# Fitting a helical minibinder to the MEK5 PB1 domain

The surface covered by this binder consisted of one helix and a neighbouring loop on the PB1 domain of human dual specificity mitogen-activated protein kinase kinase 5 (MEK5).

Target sequence: VIRIKIPNSGAVDWTVHSGPQLLFRDVLDVIGQVLPEATTTAFEYEDEDGDRITVRSDEEMKAMLSYYYSTVMEQQVNGQLIEPLQIFPRAC

Starting minibinder, 91 residues: SNKETLALMRQLVDDVMNEGRKLAEDFAARKGLTGGVGEARIASLVMDAKVIAQWVVPQFVKNHPNASFKKAYDDIYKKALDEFRELLRQQ

Predicted complex (target, then binder):
């Protein structure tokens, strides 16, 4: 599940069915459906230190997914609730 | 233990990446990709293998909550590599 954080509007959860083959364009398309009035060409996620990391390409998308899934593996082993991947749309 | 299981999960990811690199090198050779272009393509494909392995592990645990990861290691490894081989075939 990807959680798209909307300024002043809360969040929208998106259940991803394509797993590791998720493309950067696919995420931008969903953001465009959620924020049709905005032009979105990038988004951000937070790393383990709370630093915002910008995603603008499929290569950066892979880095984000690798980080997220390593976190999921830890949560599963520890019997913890699997947190959604939070992303923050970035206005053009 | 939880620490032992997590270590096995991380080892499986590394094992998939190591074999994935060999497959990616073979792929690049068959496509005639050389020099910096070939190296960049191989690096990108190895990252694909990493992400695939990191995704397959949670899916297996979710679908088989009572299974021993240690006993299932070879099956999970094969599944992750089969997914990666399919990705290469689609290239």
């Amino acid at each position: 599940v990807i959680r798209i954080k909307i300024p002043n509007s809360g969040a929208v959860d998106w259940t991803v069915h394509s797993g590791p083959q998720l493309l950067f364009r696919d995420v931008l398309d969903v953001i465009g459906q959620v924020l049709p009035e905005a032009t979105t060409t990038a988004f951000e996620y937070e790393d383990e230190d709370g630093d915002r990391i910008t995603v603008r390409s499929d290569e950066e998308m892979k880095a984000m997914l690798s980080y997220y899934y390593s976190t999921v593996m830890e949560q599963q082993v520890n019997g913890q609730l699997i947190e959604p991947l939070q992303i923050f749309p970035r206005a053009c | 233990s939880n620490k032992e299981t997590l270590a096995l999960m991380r080892q499986l990811v590394d094992d998939v990446m190591n074999e994935g690199r060999k497959l990616a090198e073979d792929f690049a050779a068959r496509k005639g990709l050389t020099g910096g272009v070939g190296e960049a393509r191989i690096a990108s494909l190895v990252m694909d293998a990493k992400v695939i392995a990191q995704w397959v592990v949670p899916q297996f645990v979710k679908n088989h909550p009572n299974a021993s990861f240690k006993k299932a290691y070879d099956d999970i490894y094969k599944k992750a590599l089969d997914e990666f081989r399919e990705l290469l075939r689609q290239q």

All structures, and all verdicts on whether binding rose, fell or held steady, were computed rather than measured.

The binder's first helix lay against target Met73, Glu74 and Val77. Its second followed the target helix from Glu59 to Gln76 and touched the target loop at Gly19 and Pro20.

## 1. Arg10Tyr

The first-helix swap Arg10Tyr was expected to leave affinity about unchanged. Arginine had formed a salt bridge with target Glu74; tyrosine hydrogen-bonded to that residue and rested against target Met73, apparently an even trade. The starting sequence remained the best design so far.

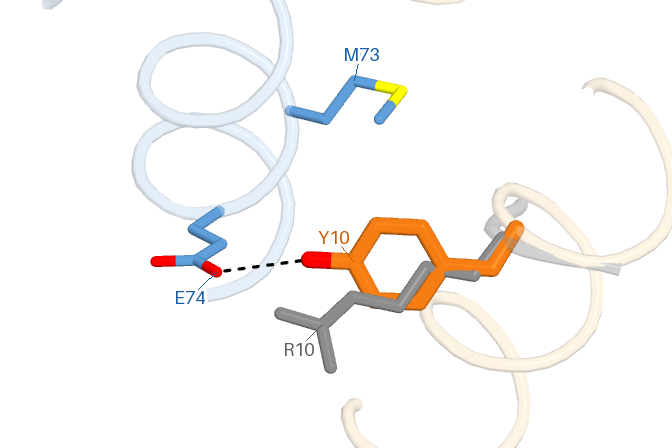
Arg10Tyr beside target Met73 and Glu74, with the old side chain gray, the new one orange and target residues blue. Throughout, dashed lines are the polar contacts of just the one model drawn; the text follows the consensus of the predictions, so the two can differ.

## 2. Asn2Ile and Lys50Asn

Together, Asn2Ile in the first helix and Lys50Asn in the second were expected to reduce affinity. Isoleucine still touched target Val77 but lost asparagine's hydrogen bond to its backbone, and binder Leu6 parted from target Met73 and Val77. Position 50 kept a hydrogen bond to target Ser66, although its share in the outcome was not isolated.

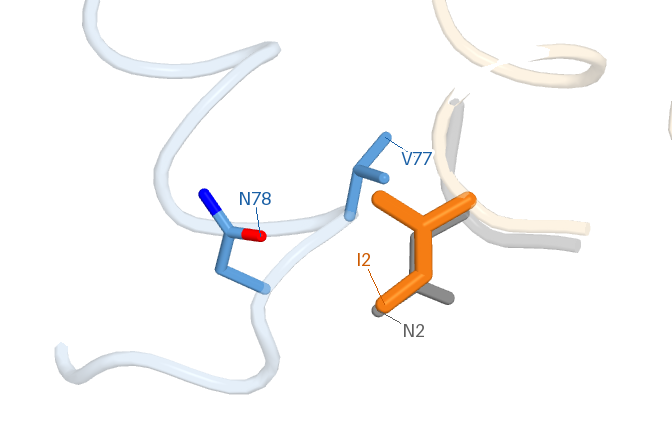
Asn2Ile with target Val77 and Asn78.

## 3. Asn2Val

A reduction in affinity was predicted for Asn2Val alone. Valine touched target Val77 without the hydrogen bond, binder Leu6 lost the same contacts as before, and binder Lys50 no longer bonded to target Ser66.

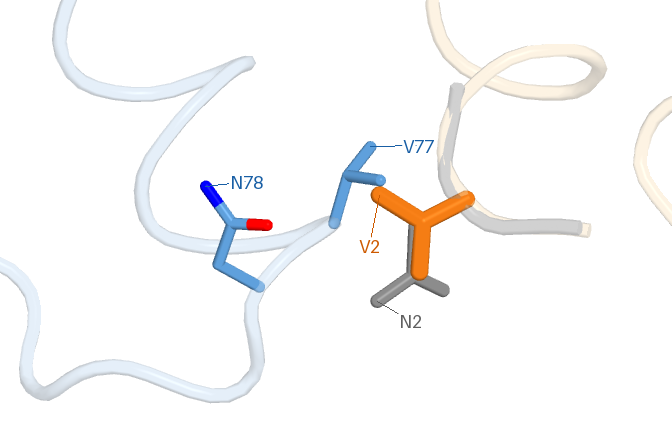
Asn2Val near target Val77 and Asn78.

## 4. Asn2Phe

The Asn2Phe mutant was expected to bind more weakly. Its ring reached target Val77 and Asn78, but the hydrogen bonds from binder positions 2 and 50 disappeared, and binder Leu6 and Met9 left target Met73. These swaps at position 2 may have disturbed the seating of the first helix; none was kept.

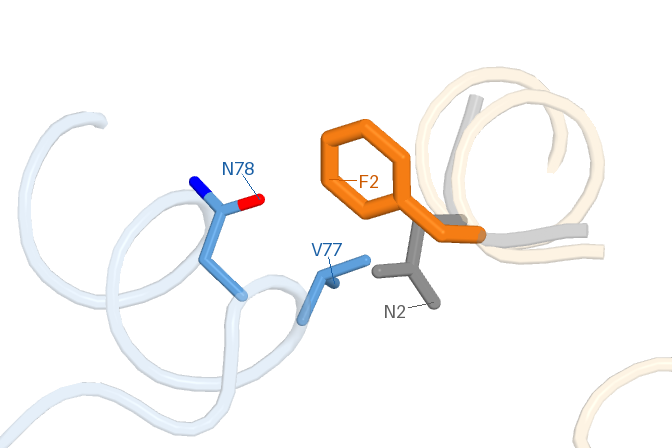
Asn2Phe alongside target Val77 and Asn78.

## 5. Gln54Tyr and Trp55Val

Pairing Gln54Tyr with Trp55Val in the second helix lowered predicted affinity. Tyrosine spread across target Ser66, Tyr69, Ser70 and Met73 but gave up glutamine's hydrogen bonds to Ser66. Valine retained tryptophan's contacts with target Pro20 and Tyr69 but missed Gly19. Either lost polar bonding or poorer loop coverage could have been responsible.

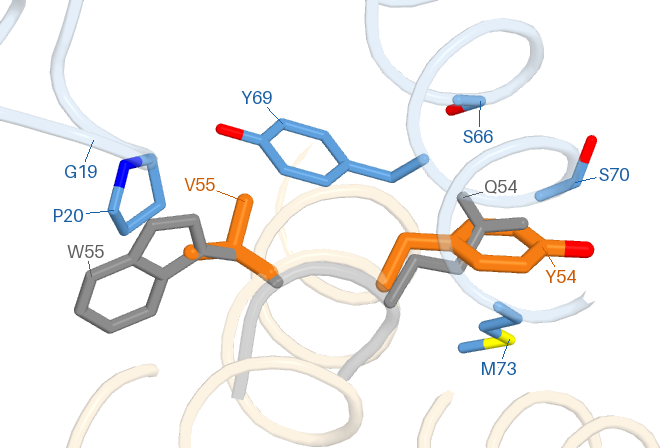
Gln54Tyr and Trp55Val with target Gly19, Pro20, Ser66, Tyr69, Ser70 and Met73.

## 6. Asp48Tyr

Asp48Tyr, in the second helix, was expected to reduce affinity. Tyrosine stayed against target Lys62 without aspartate's salt bridge, while binder Leu6, Val51 and Trp55 lost contact with target Met73, Lys62 and Gly19, respectively. These scattered losses suggested that the bulky ring fitted poorly.

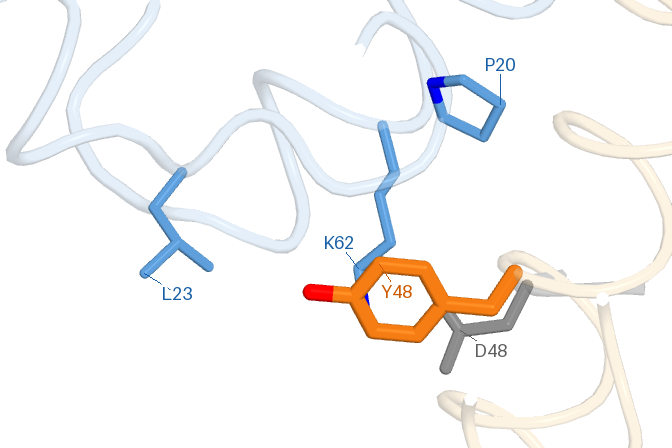
Asp48Tyr among target Pro20, Leu23 and Lys62.

## 7. Lys62Arg and Lys78Asp

The binder swaps Lys62Arg and Lys78Asp made little difference to expected affinity. Second-helix position 62 only grazed target Gln76 with either side chain, and third-helix position 78 made no lasting target contact. The starting sequence was still the best design so far.

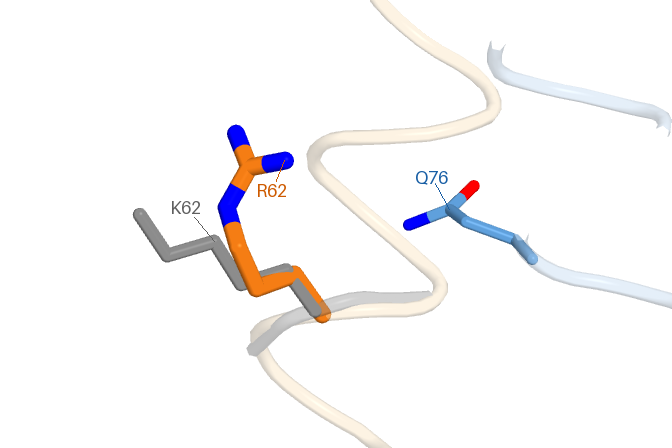
The binder's Lys62Arg swap near target Gln76.

## 8. Leu87Phe

In the third helix, Leu87Phe was expected to enhance affinity slightly. Leucine had made no persistent target contact, whereas the larger phenylalanine reached Gln21 in the target loop. That reach may have outweighed the separation of binder Val51 from target Pro20. This mutant became the best design so far and the basis for further swaps.

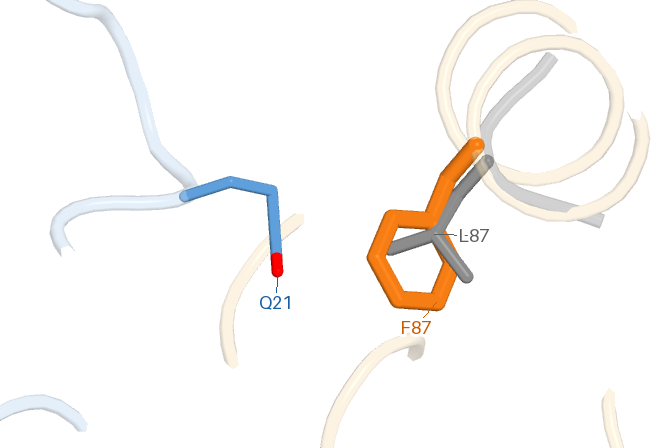
Leu87Phe with target Gln21.

## 9. Thr5Leu and Val51Phe

With Thr5Leu and Val51Phe, predicted affinity fell sharply. In the first helix, leucine settled against target Val77, which threonine had only brushed. In the second, phenylalanine kept valine's contacts with target Leu65 and Tyr69 but exchanged Lys62 and Ser66 for Gly19 and Pro20. Binder Ser44 lost its hydrogen bond to target Glu59 and its backbone bond to target Lys62. The ring may have levered the helices apart, though the swaps were not tested separately.

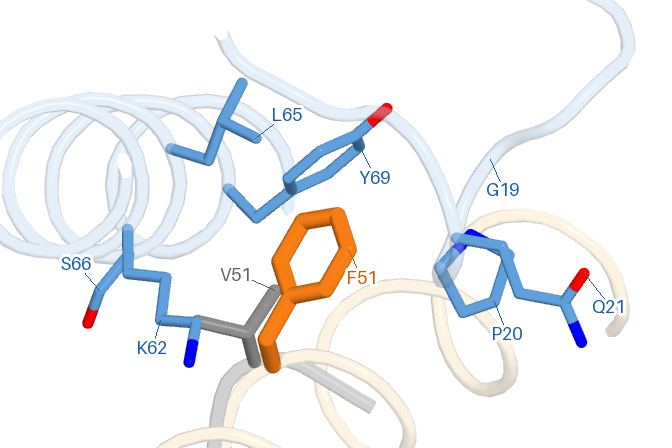
Val51Phe amid target Gly19, Pro20, Gln21, Lys62, Leu65, Ser66 and Tyr69.

## 10. Asn2Tyr and Trp55Met

The combination of Asn2Tyr and Trp55Met was expected to preserve affinity and was not adopted. Like tryptophan, methionine covered target Gly19, Pro20 and Tyr69. Tyrosine touched target Val77 without bonding to its backbone, so that bond appeared dispensable here. Unlike the earlier mutants at position 2, this one kept binder Leu6 on target Met73, which may explain the difference.

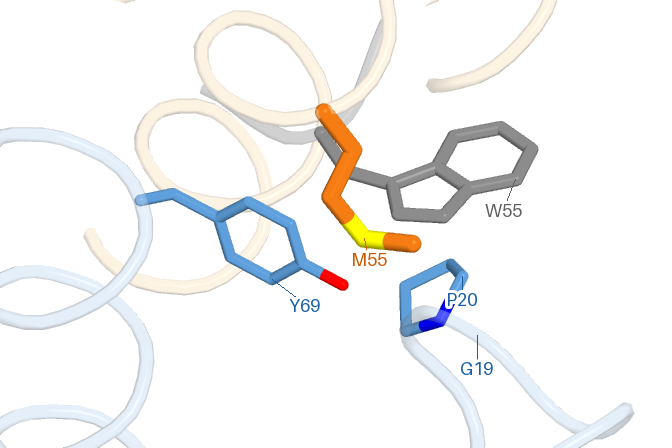
Trp55Met beside target Gly19, Pro20 and Tyr69.

## 11. Trp55Tyr

For Trp55Tyr, modelled affinity was essentially level with the best design so far, which stayed in place. The smaller ring met the same target residues as tryptophan, suggesting that coverage mattered more than identity. Binder Val51 regained target Pro20, while binder Phe87 left target Gln21.

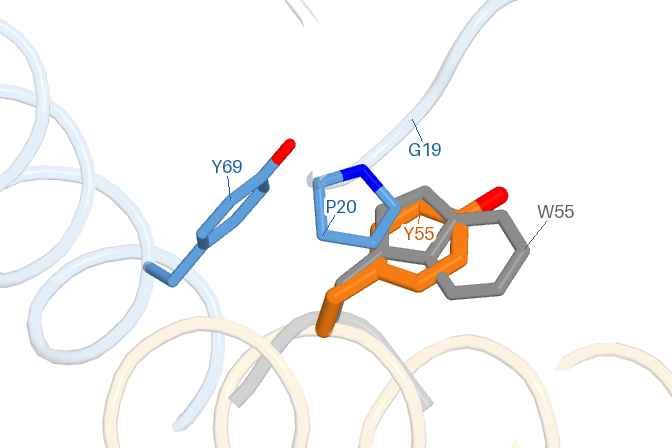
Trp55Tyr with target Gly19, Pro20 and Tyr69.

## 12. Val51Ile

Val51Ile was expected to reduce affinity slightly. Isoleucine held target Lys62, Ser66 and Tyr69 but lost Leu65, and the backbone of binder Ser44 again lost its hydrogen bond to target Lys62. Even one extra carbon seemed hard to accommodate here.

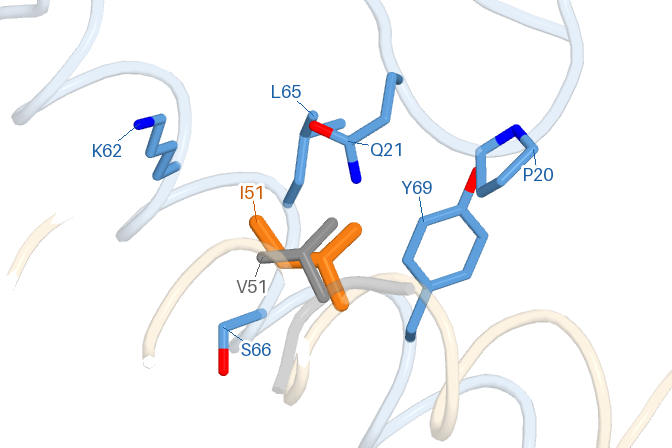
Val51Ile among target Pro20, Gln21, Lys62, Leu65, Ser66 and Tyr69.

## 13. Pro58Ile and Lys70Glu

Pro58Ile with Lys70Glu was expected to enhance affinity greatly. In the second helix, isoleucine retained proline's contacts with target Val72 and Met73 and its backbone hydrogen bond to target Gln76, while adding packing against Tyr69 and Gln76. Binder Gln54 traded a hydrogen bond with target Ser66 for one with target Ser70.

Binder position 70, in the third helix, had no stable target contact before or after. Fuller nonpolar packing and removal of a helix-distorting proline were thus plausible causes, but the charge reversal could also have contributed. Both swaps entered the best design so far.

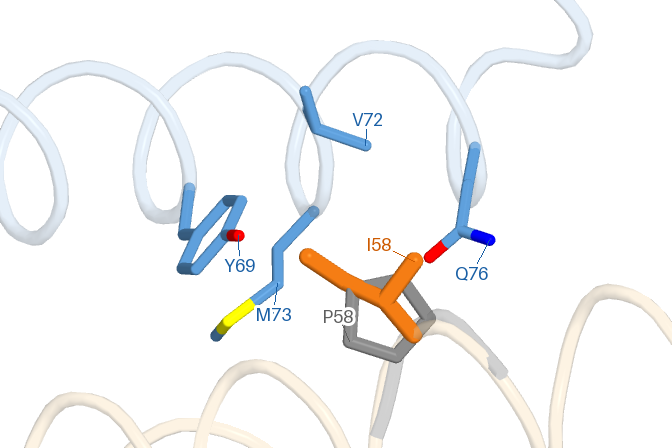
Pro58Ile against target Tyr69, Val72, Met73 and Gln76.

## 14. Asp48Gln

Asp48Gln brought a slight gain in predicted affinity and was kept. Glutamine surrendered the salt bridge but still lay against target Lys62, and it hydrogen-bonded to the backbone of target Pro20. Binder Val57 also regained contact with target Met73. Unlike tyrosine, the slender amide apparently made up for the missing charge by bonding to the loop.

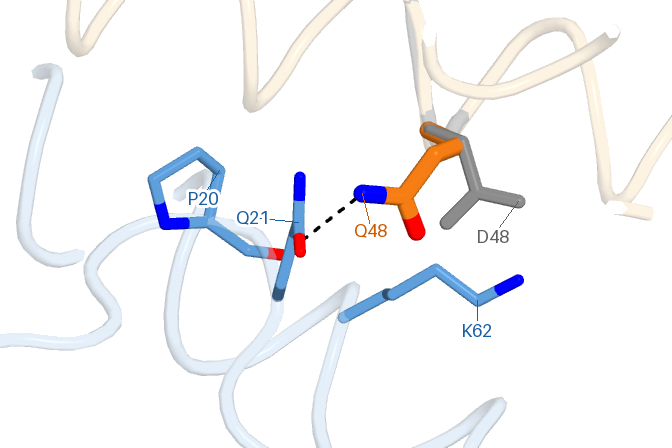
Asp48Gln with target Pro20, Gln21 and Lys62.

## What the predictions favored

The best design overall carried Asp48Gln, Pro58Ile, Lys70Glu and Leu87Phe, and was expected to bind far more strongly than the starting sequence.

Final sequence: SNKETLALMRQLVDDVMNEGRKLAEDFAARKGLTGGVGEARIASLVMQAKVIAQWVVIQFVKNHPNASFEKAYDDIYKKALDEFREFLRQQ

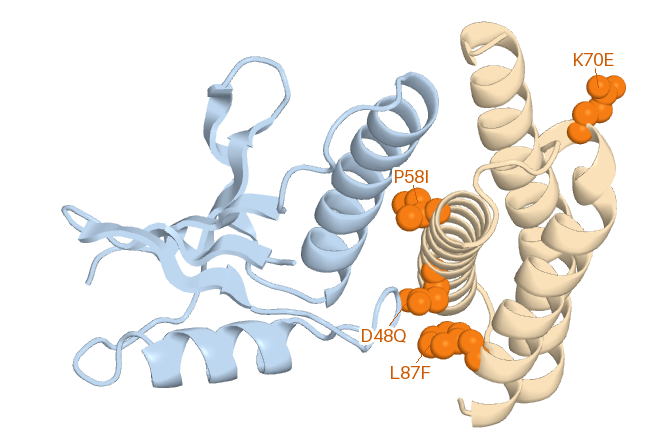
The final complex, with the target pale blue, the binder pale orange and side chains that differ from the start as orange spheres.

The predictions favored a largely nonpolar face on the binder's second helix: compact Val51 against target Leu65 and Tyr69, a sizeable residue at 55 (tryptophan, tyrosine or probably methionine) over the target loop, and isoleucine at 58, tested only alongside Glu70, against target Val72 and Met73. Polar binder residues Ser44, Gln48, Lys50 and Gln54 supplied the surrounding hydrogen bonds. Binder Phe87 offered a small predicted benefit, although its loop contact did not persist in the final model.

On the first helix, the models favored keeping Leu6 and Met9 against target Met73 and Val77, retaining Asn2, and giving target Glu74 a polar partner at position 10. They argued against isoleucine, valine or phenylalanine at binder position 2, tyrosine at 48, enlargement of Val51, and the pairing of Gln54Tyr with Trp55Val.